# A nanobody against a bacterial PRC-barrel protein

## The starting interface

The starting design was a nanobody of 117 residues, modelled against a bacterial PRC-barrel domain-containing protein. Every structure and binding outcome here came from computation rather than measurement. Numbering runs sequentially along each chain, without an antibody scheme.

Target: MDLTNKQLIHLPVVTKSGQSLGKVMRFAVNAETQEVTRYFVKSSVLIPDLFENELVIHRRQVFSLTEKEMIVEDAAVQEQVPQKVQFPFVVRNLRTKNAAFSIGKEM

Starting nanobody: QVQLVESGGGLVQSGDSLRLSCTASGRGFGLYSFGWYRQAPGKRRELVADITPRSRTNYADSVKGRFTISRDNTKDTVYLQMNSLKPEDTAVYYCNALKAFSDAEYWGKGTQVTVSS

The predicted pose of the binder on its target:
């Protein structure tokens, strides 16, 4: 089943366990294969160190995608940061483009 | 960040079994999803199998029933048990790691598997 960009943008994103993560804001397409490779989800929860409050969902982490919602795999990220949620805490990094540019800023 | 080292590749005959290992170094092994990809000459790299942090598995149709992916969080190692190998399974096999909810993705250097008839 094909989804249009209008159906995909702002689509709700939830984990298999039912945790709401936010809504799809944009996506990346591999120019050679024309396949969507990643989705960028505006988090409904503030997560420290997350660039622009966006979660990156790789296509492999998508469990199902319908016109009503995207369901993604559950994940825990708190063991390396003393945070207790199953997804990253959101605090927008300073605009200092520090070394981690990859720290929340990728693309 | 994590570094991935594959091992266990080699030359085998059709019908043989082989077990690949992927050892991850770095912190947070349990937070990653892992995958085995393969690339045969002249073909695109394809996902063969993957495993989530909670050990849910997926397989390409071409390997279902013959290959088994597993992970051992105490050894920071992911395995691909390959049974009933066929010549079309010949490829370089790559380990891949994805950190959830981020753009962090890591690749191993690959290990050659060659299946002769």
């Amino acid at each position: 089943m094909d989804l249009t960009n209008k159906q995909l943008i702002h689509l709700p994103v939830v984990t298999k366990s039912g945790q709401s993560l936010g809504k799809v804001m944009r996506f990346a397409v591999n120019a050679e294969t024309q396949e969507v490779t990643r989705y960028f989800v505006k988090s409904s929860v503030l997560i420290p160190d997350l660039f622009e409050n966006e979660l990156v969902i790789h296509r492999r982490q998508v469990f199902s995608l319908t016109e009503k919602e995207m369901i993604v795999e559950d994940a825990a990220v708190q063991e390396q940061v003393p945070q207790k949620v199953q997804f990253p805490f959101v605090v927008r990094n300073l605009r200092t483009k520090n070394a981690a540019f990859s720290i929340g800023k990728e693309m | 960040q994590v570094q991935l080292v594959e091992s266990g590749g080699g030359l085998v005959q059709s019908g043989d079994s082989l077990r690949l290992s992927c050892t991850a170094s770095g912190r947070g092994f349990g937070l990653y999803s892992f995958g085995w990809y393969r690339q045969a000459p002249g073909k695109r790299r394809e996902l063969v199998a993957d495993i989530t942090p909670r050990s849910r598995t997926n397989y390409a149709d071409s390997v279902k029933g013959r290959f088994t992916i597993s992970r051992d969080n105490t050894k920071d190692t992911v395995y691909l048990q390959m049974n009933s190998l066929k010549p079309e399974d010949t490829a370089v096999y790559y380990c891949n790691a994805l950190k959830a909810f981020s753009d962090a993705e890591y690749w191993g250097k690959g290990t050659q598997v060659t299946v002769s008839s």

The binder's Tyr37, Leu47, Asp50, Asn96 and Leu98 gathered around target Arg60. CDR3 lay along a target strand, its backbone hydrogen-bonded to Val56, while CDR1 and CDR2 met the target loop from Glu73 to Ala76. Each mutant was compared with the incumbent, the best design so far.

## CDR3 and the neighbouring loops

The predicted effect of L98Y with D103K was strongly unfavorable for binding. Binder Leu98 had rested against target His58 and Arg60, and Asp103 had formed a salt bridge with target Arg38. The mutant could not be placed reliably. Tyrosine may have crowded the site, or lysine repelled Arg38.

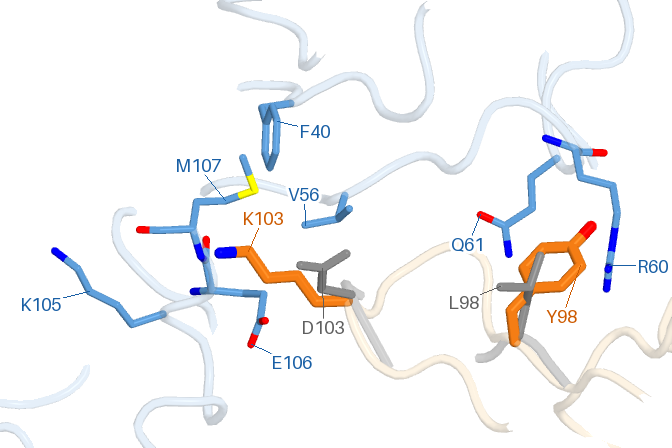
L98Y and D103K overlaid on the earlier pose near target Val56 and Arg60, with old side chains gray, new ones orange and target residues blue. Only one of the repeated predictions is pictured each time, with dashes for its possible hydrogen bonds; the text follows the consensus of the predictions, so the two can differ.

For K99G, the computed outcome was negative. Lys99 in CDR3 had only grazed target Gln61, so contacts hardly explain the uncertain pose that followed. Glycine may have loosened the loop.

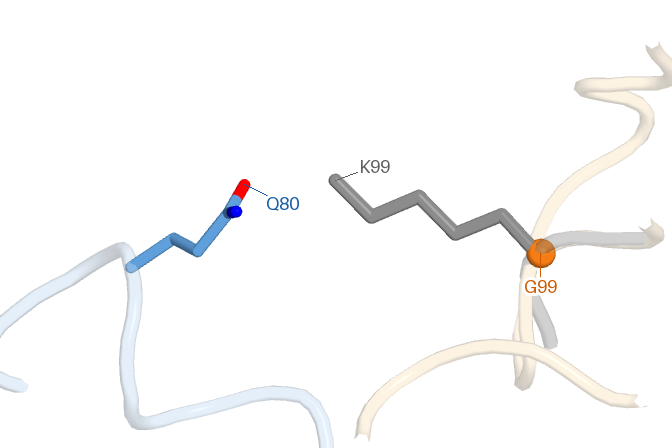
K99G overlaid on the earlier pose, with target Gln80.

With R54L and E105D in place, the binder was predicted to fall far short of the incumbent. Arg54 in CDR2 had leaned on target Asp74, and Glu105 in CDR3 had brushed target His58. No dependable pose emerged. Leucine may suit an acidic neighbour poorly, but neither swap was isolated.

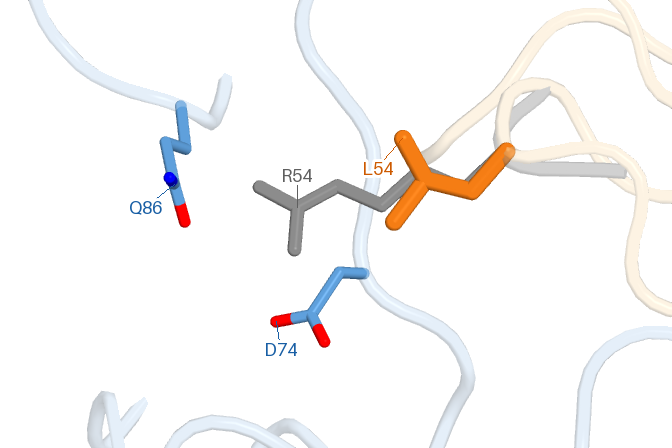
R54L overlaid on the earlier pose, with target Asp74 and Gln86.

For L31I with D103N, predicted binding strength held steady. Binder residue 31, in CDR1, traded target Ala76 for Gln80. Asn103 kept the contact with target Val56 and replaced the Arg38 salt bridge with a hydrogen bond, suggesting that a negative charge was dispensable here.

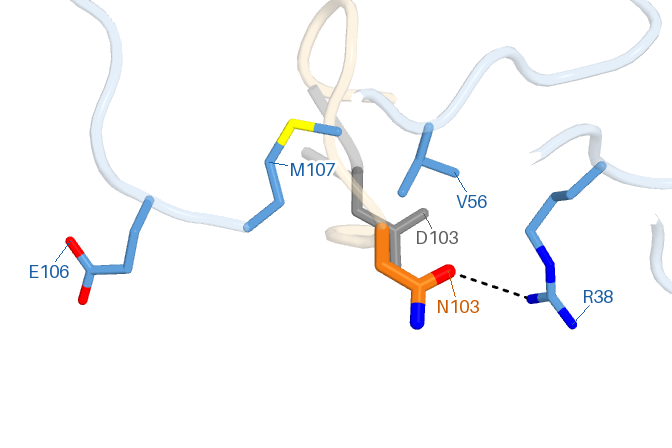
D103N beside target Arg38 and Val56.

G35Q with F101W was computed to be unfavorable, and left the pose unresolved. Binder Gly35 had sat at the fringe of target Arg60, while Phe101 had nestled among target Leu21, Leu55, Ile57, Ala75 and Phe87. Both swaps added bulk, and either might have overfilled its space.

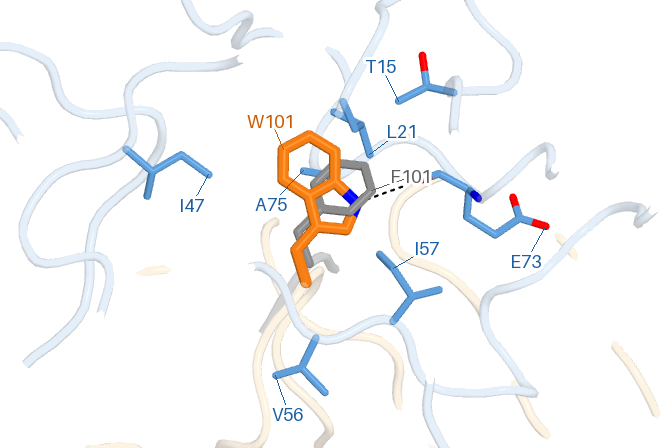
F101W among target Leu21, Val56, Ile57 and Ala75.

S33G with L98A came out sharply negative in the prediction, without a settled pose. Binder Ser33 had only skimmed target Arg60, whereas Leu98 had covered it and His58. Trimming both side chains plausibly left that region poorly supported.

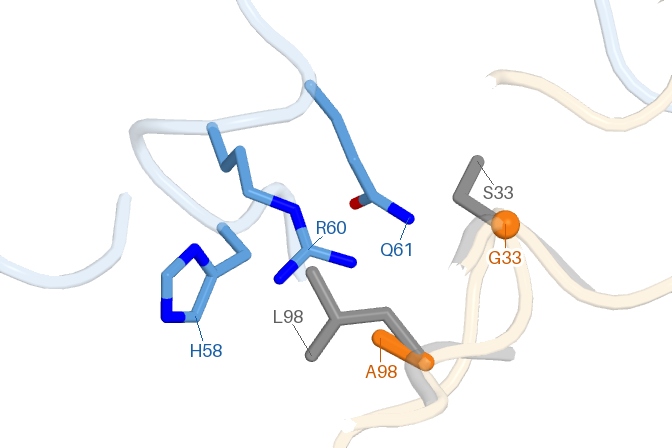
L98A and S33G overlaid on the earlier pose, with target His58, Arg60 and Gln61.

## The surroundings of Arg60 and Ala75

With F34D in place, the binder roughly matched the incumbent in predicted binding. This CDR1 position stayed marginal to target Arg60, and the new acid formed no salt bridge. The pose shifted and brought binder Leu31 against target Ala75, to no evident advantage.

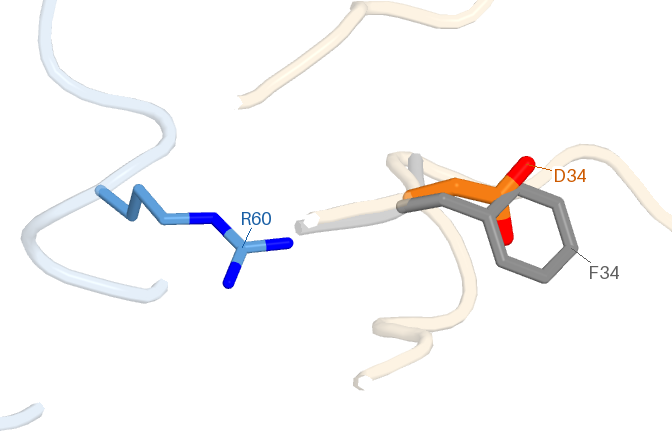
F34D near target Arg60, with the old binder overlaid on the new pose.

For G28Q with F101I, expected binding weakened. Gly28 in CDR1 had lacked a lasting target contact, and the mutant had no trustworthy pose. Isoleucine may have filled the hydrophobic site of Phe101 poorly, though losing glycine could also have strained CDR1.

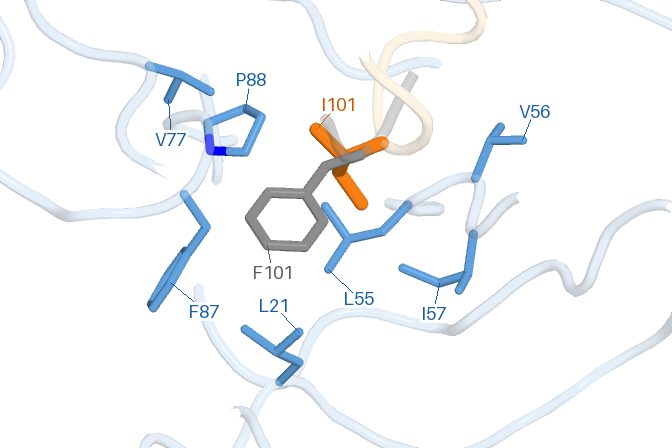
F101I overlaid on the earlier pose, with target Leu21, Leu55, Ile57 and Phe87.

The predicted effect of D50Q was heavily unfavorable. Asp50 in CDR2 had lain against target Arg60, and no convincing pose survived its replacement. A short, acidic side chain probably suited that arginine better than a longer, neutral one.

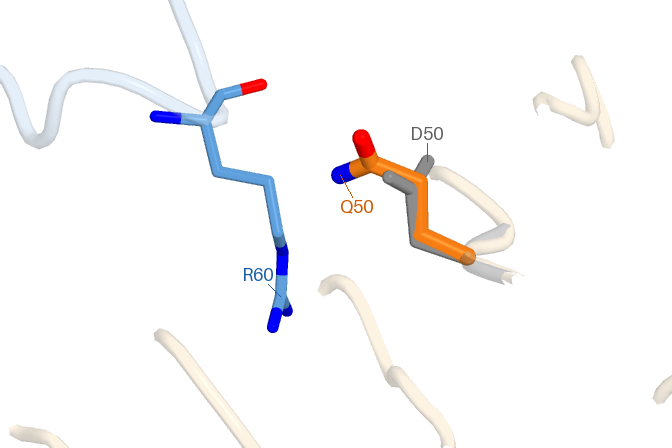
D50Q overlaid on the earlier pose, with target Arg60.

For R54Q, the computed outcome was positive, and this mutant became the incumbent. Where binder Arg54 had lain against target Asp74, glutamine hydrogen-bonded to the backbone of target Ala75. The pose shifted: binder Ser33 gained hydrogen bonding to target Arg60, Pro53 met target Ala76, and Phe101 reached target Val81. The amide, which the earlier leucine lacked, may have helped seat the loops.

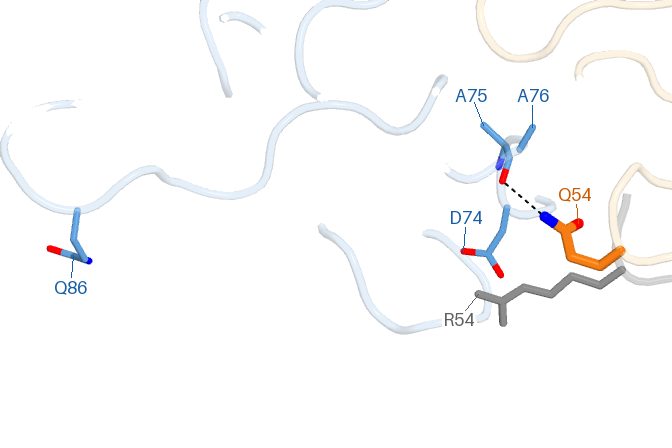
R54Q beside target Asp74, Ala75 and Ala76.

With F34Y in place, the binder was predicted to keep level with the incumbent. The pose moved, but tyrosine remained as peripheral to target Arg60 as phenylalanine and aspartate had been. Binder position 34 thus seemed tolerant.

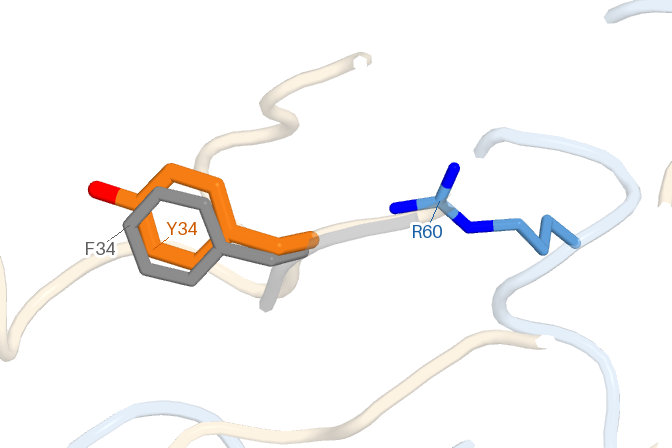
F34Y near target Arg60.

For S33E, predicted binding strength dropped steeply, and the pose became uncertain. Binder Ser33 had hydrogen-bonded to target Arg60 through both backbone and side chain. Glutamate offered a complementary charge but was probably too long for that arrangement.

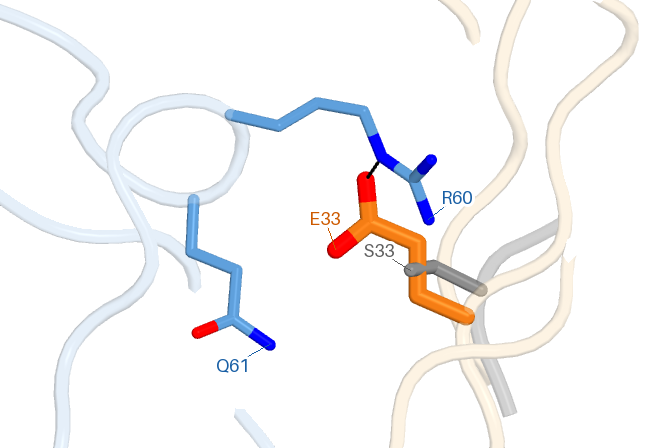
S33E beside target Arg60 and Gln61.

## The CDR3 tip and its flanks

Y32F with A100Y was computed to be neutral for binding. Binder residue 32 made no persistent target contact in either form. Residue 100 exchanged target Ala75 for Gln61 and Glu73. In the shifted pose, binder Phe101 gained a backbone hydrogen bond to target Gln61 and touched Val72, but lost Val81. New contacts did not guarantee a better prediction.

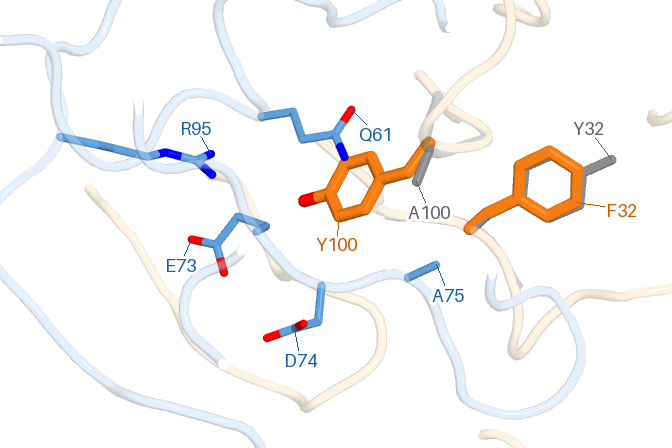
A100Y and Y32F with target Gln61, Glu73 and Ala75, the old binder overlaid on the new pose.

A100Y with D103M gave a positive computed outcome, and both swaps entered the incumbent. Binder Tyr100 again met target Gln61 and Glu73. Met103 gave up the salt bridge and lay against target Arg38 and Val56, where its flexible nonpolar chain could suit both the arginine's stem and the valine. As the pose shifted, binder Phe101 gained packing and a backbone hydrogen bond with target Gln61, but lost Leu55, Val81 and its backbone bond to Val56. The preceding mutant pointed toward methionine as the useful difference, although it also differed at position 32.

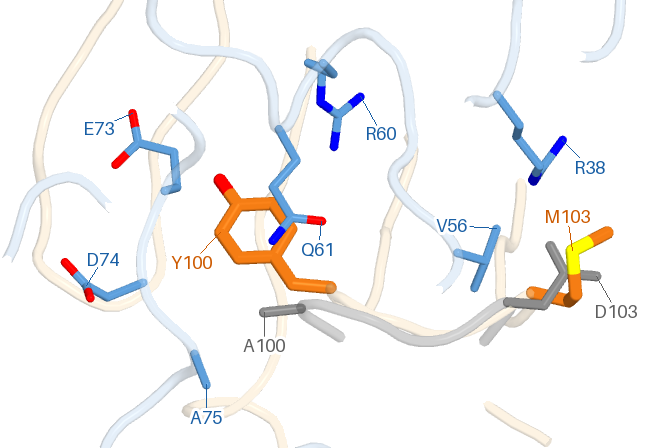
D103M and A100Y with target Arg38, Val56, Gln61 and Glu73.

With L31I and A104L in place, the binder was predicted to outperform the incumbent, and replaced it. Binder residue 31 kept target Ala76 and exchanged Gln78 for Glu79. Leu104 reached target Lys105, where alanine had made no regular contact. Binder Lys99 gained a salt bridge with target Glu79, and Phe101 recovered target Leu55. L31I had appeared earlier in a neutral pair, but on another background, so the credit could not be divided.

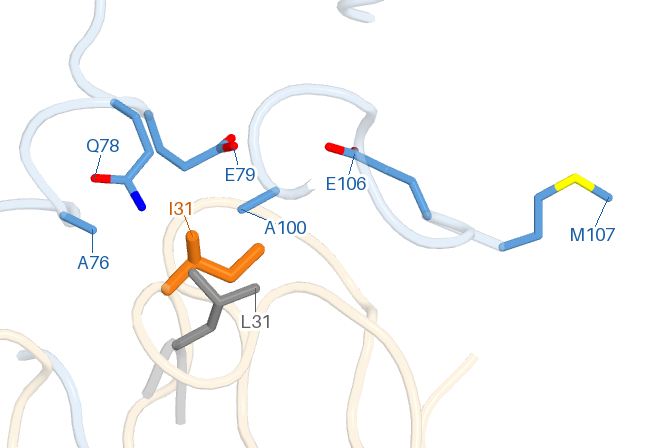
L31I near target Ala76, Gln78 and Glu79.

For F101M, expected binding strength shrank dramatically. Binder Phe101 by now showed backbone hydrogen bonds to both target Val56 and Gln61, and methionine kept them. It also kept Leu21, but lost packing with Leu55, Ile57, Gln61 and Ala75. This lone swap suggested that the ring's shape mattered beyond mere hydrophobicity.

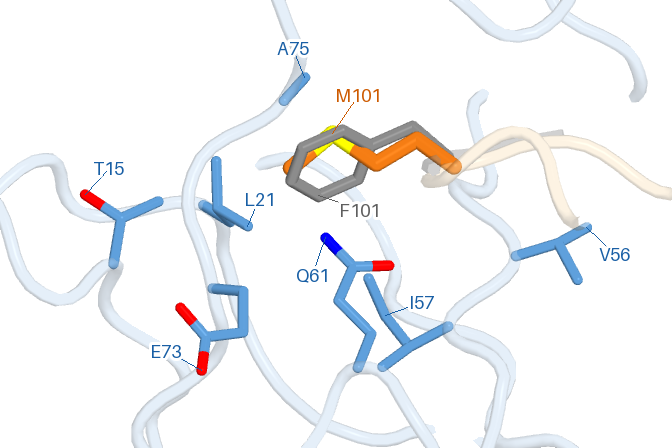
F101M among target Leu21, Val56, Ile57 and Gln61.

The predicted effect of F101I with Y106E was severely unfavorable, with no credible pose. Binder Tyr106 had made no sustained target contact, whereas Phe101 had been closely surrounded. Losing the ring was the likelier cause, though an indirect effect of the glutamate remained possible.

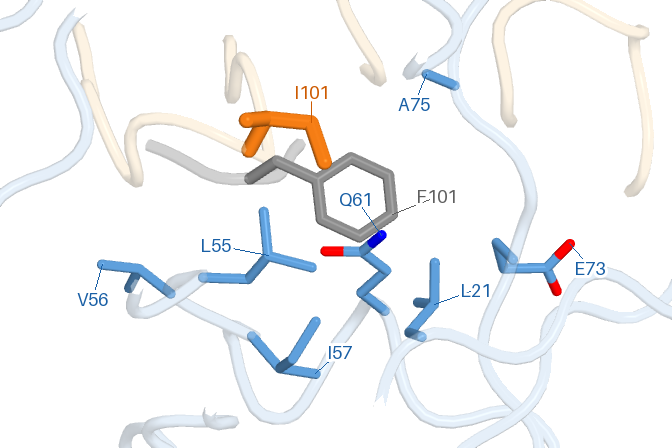
F101I overlaid on the earlier pose, with target Leu21, Leu55, Ile57 and Ala75.

## The whole complex

The best design carried L31I, R54Q, A100Y, D103M and A104L. It was predicted to bind far better than the starting nanobody, with a confidently modelled interface.

Final nanobody: QVQLVESGGGLVQSGDSLRLSCTASGRGFGIYSFGWYRQAPGKRRELVADITPQSRTNYADSVKGRFTISRDNTKDTVYLQMNSLKPEDTAVYYCNALKYFSMLEYWGKGTQVTVSS

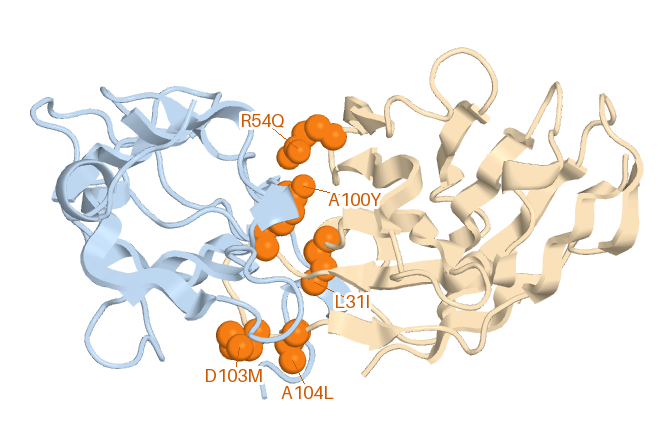
The final complex, with the target pale blue, the binder pale orange and side chains that differ from the start as orange spheres.

## What this surface asks of a binder

The predictions favored phenylalanine at binder position 101, against target Leu21, Leu55, Ile57 and Ala75. Around target Arg60, they favored keeping the binder's small, polar Ser33, acidic Asp50 and aliphatic Leu98. Binder Tyr37 and Asn96 also hydrogen-bonded there but were never varied.

Along the target's Glu73 to Glu79 stretch, the models favored glutamine at binder position 54 for backbone hydrogen bonding, and keeping Lys99, which eventually paired with target Glu79 and Glu106. Tyr100 with Met103, and Ile31 with Leu104, were supported as pairs.

The clearest swaps to avoid were F101M, D50Q, S33E and K99G. Tryptophan or isoleucine at 101, tyrosine or alanine at 98, leucine at 54 and lysine at 103 also fared poorly, though always alongside another swap. Overall, the predictions favored a close fit over simply adding an opposite charge.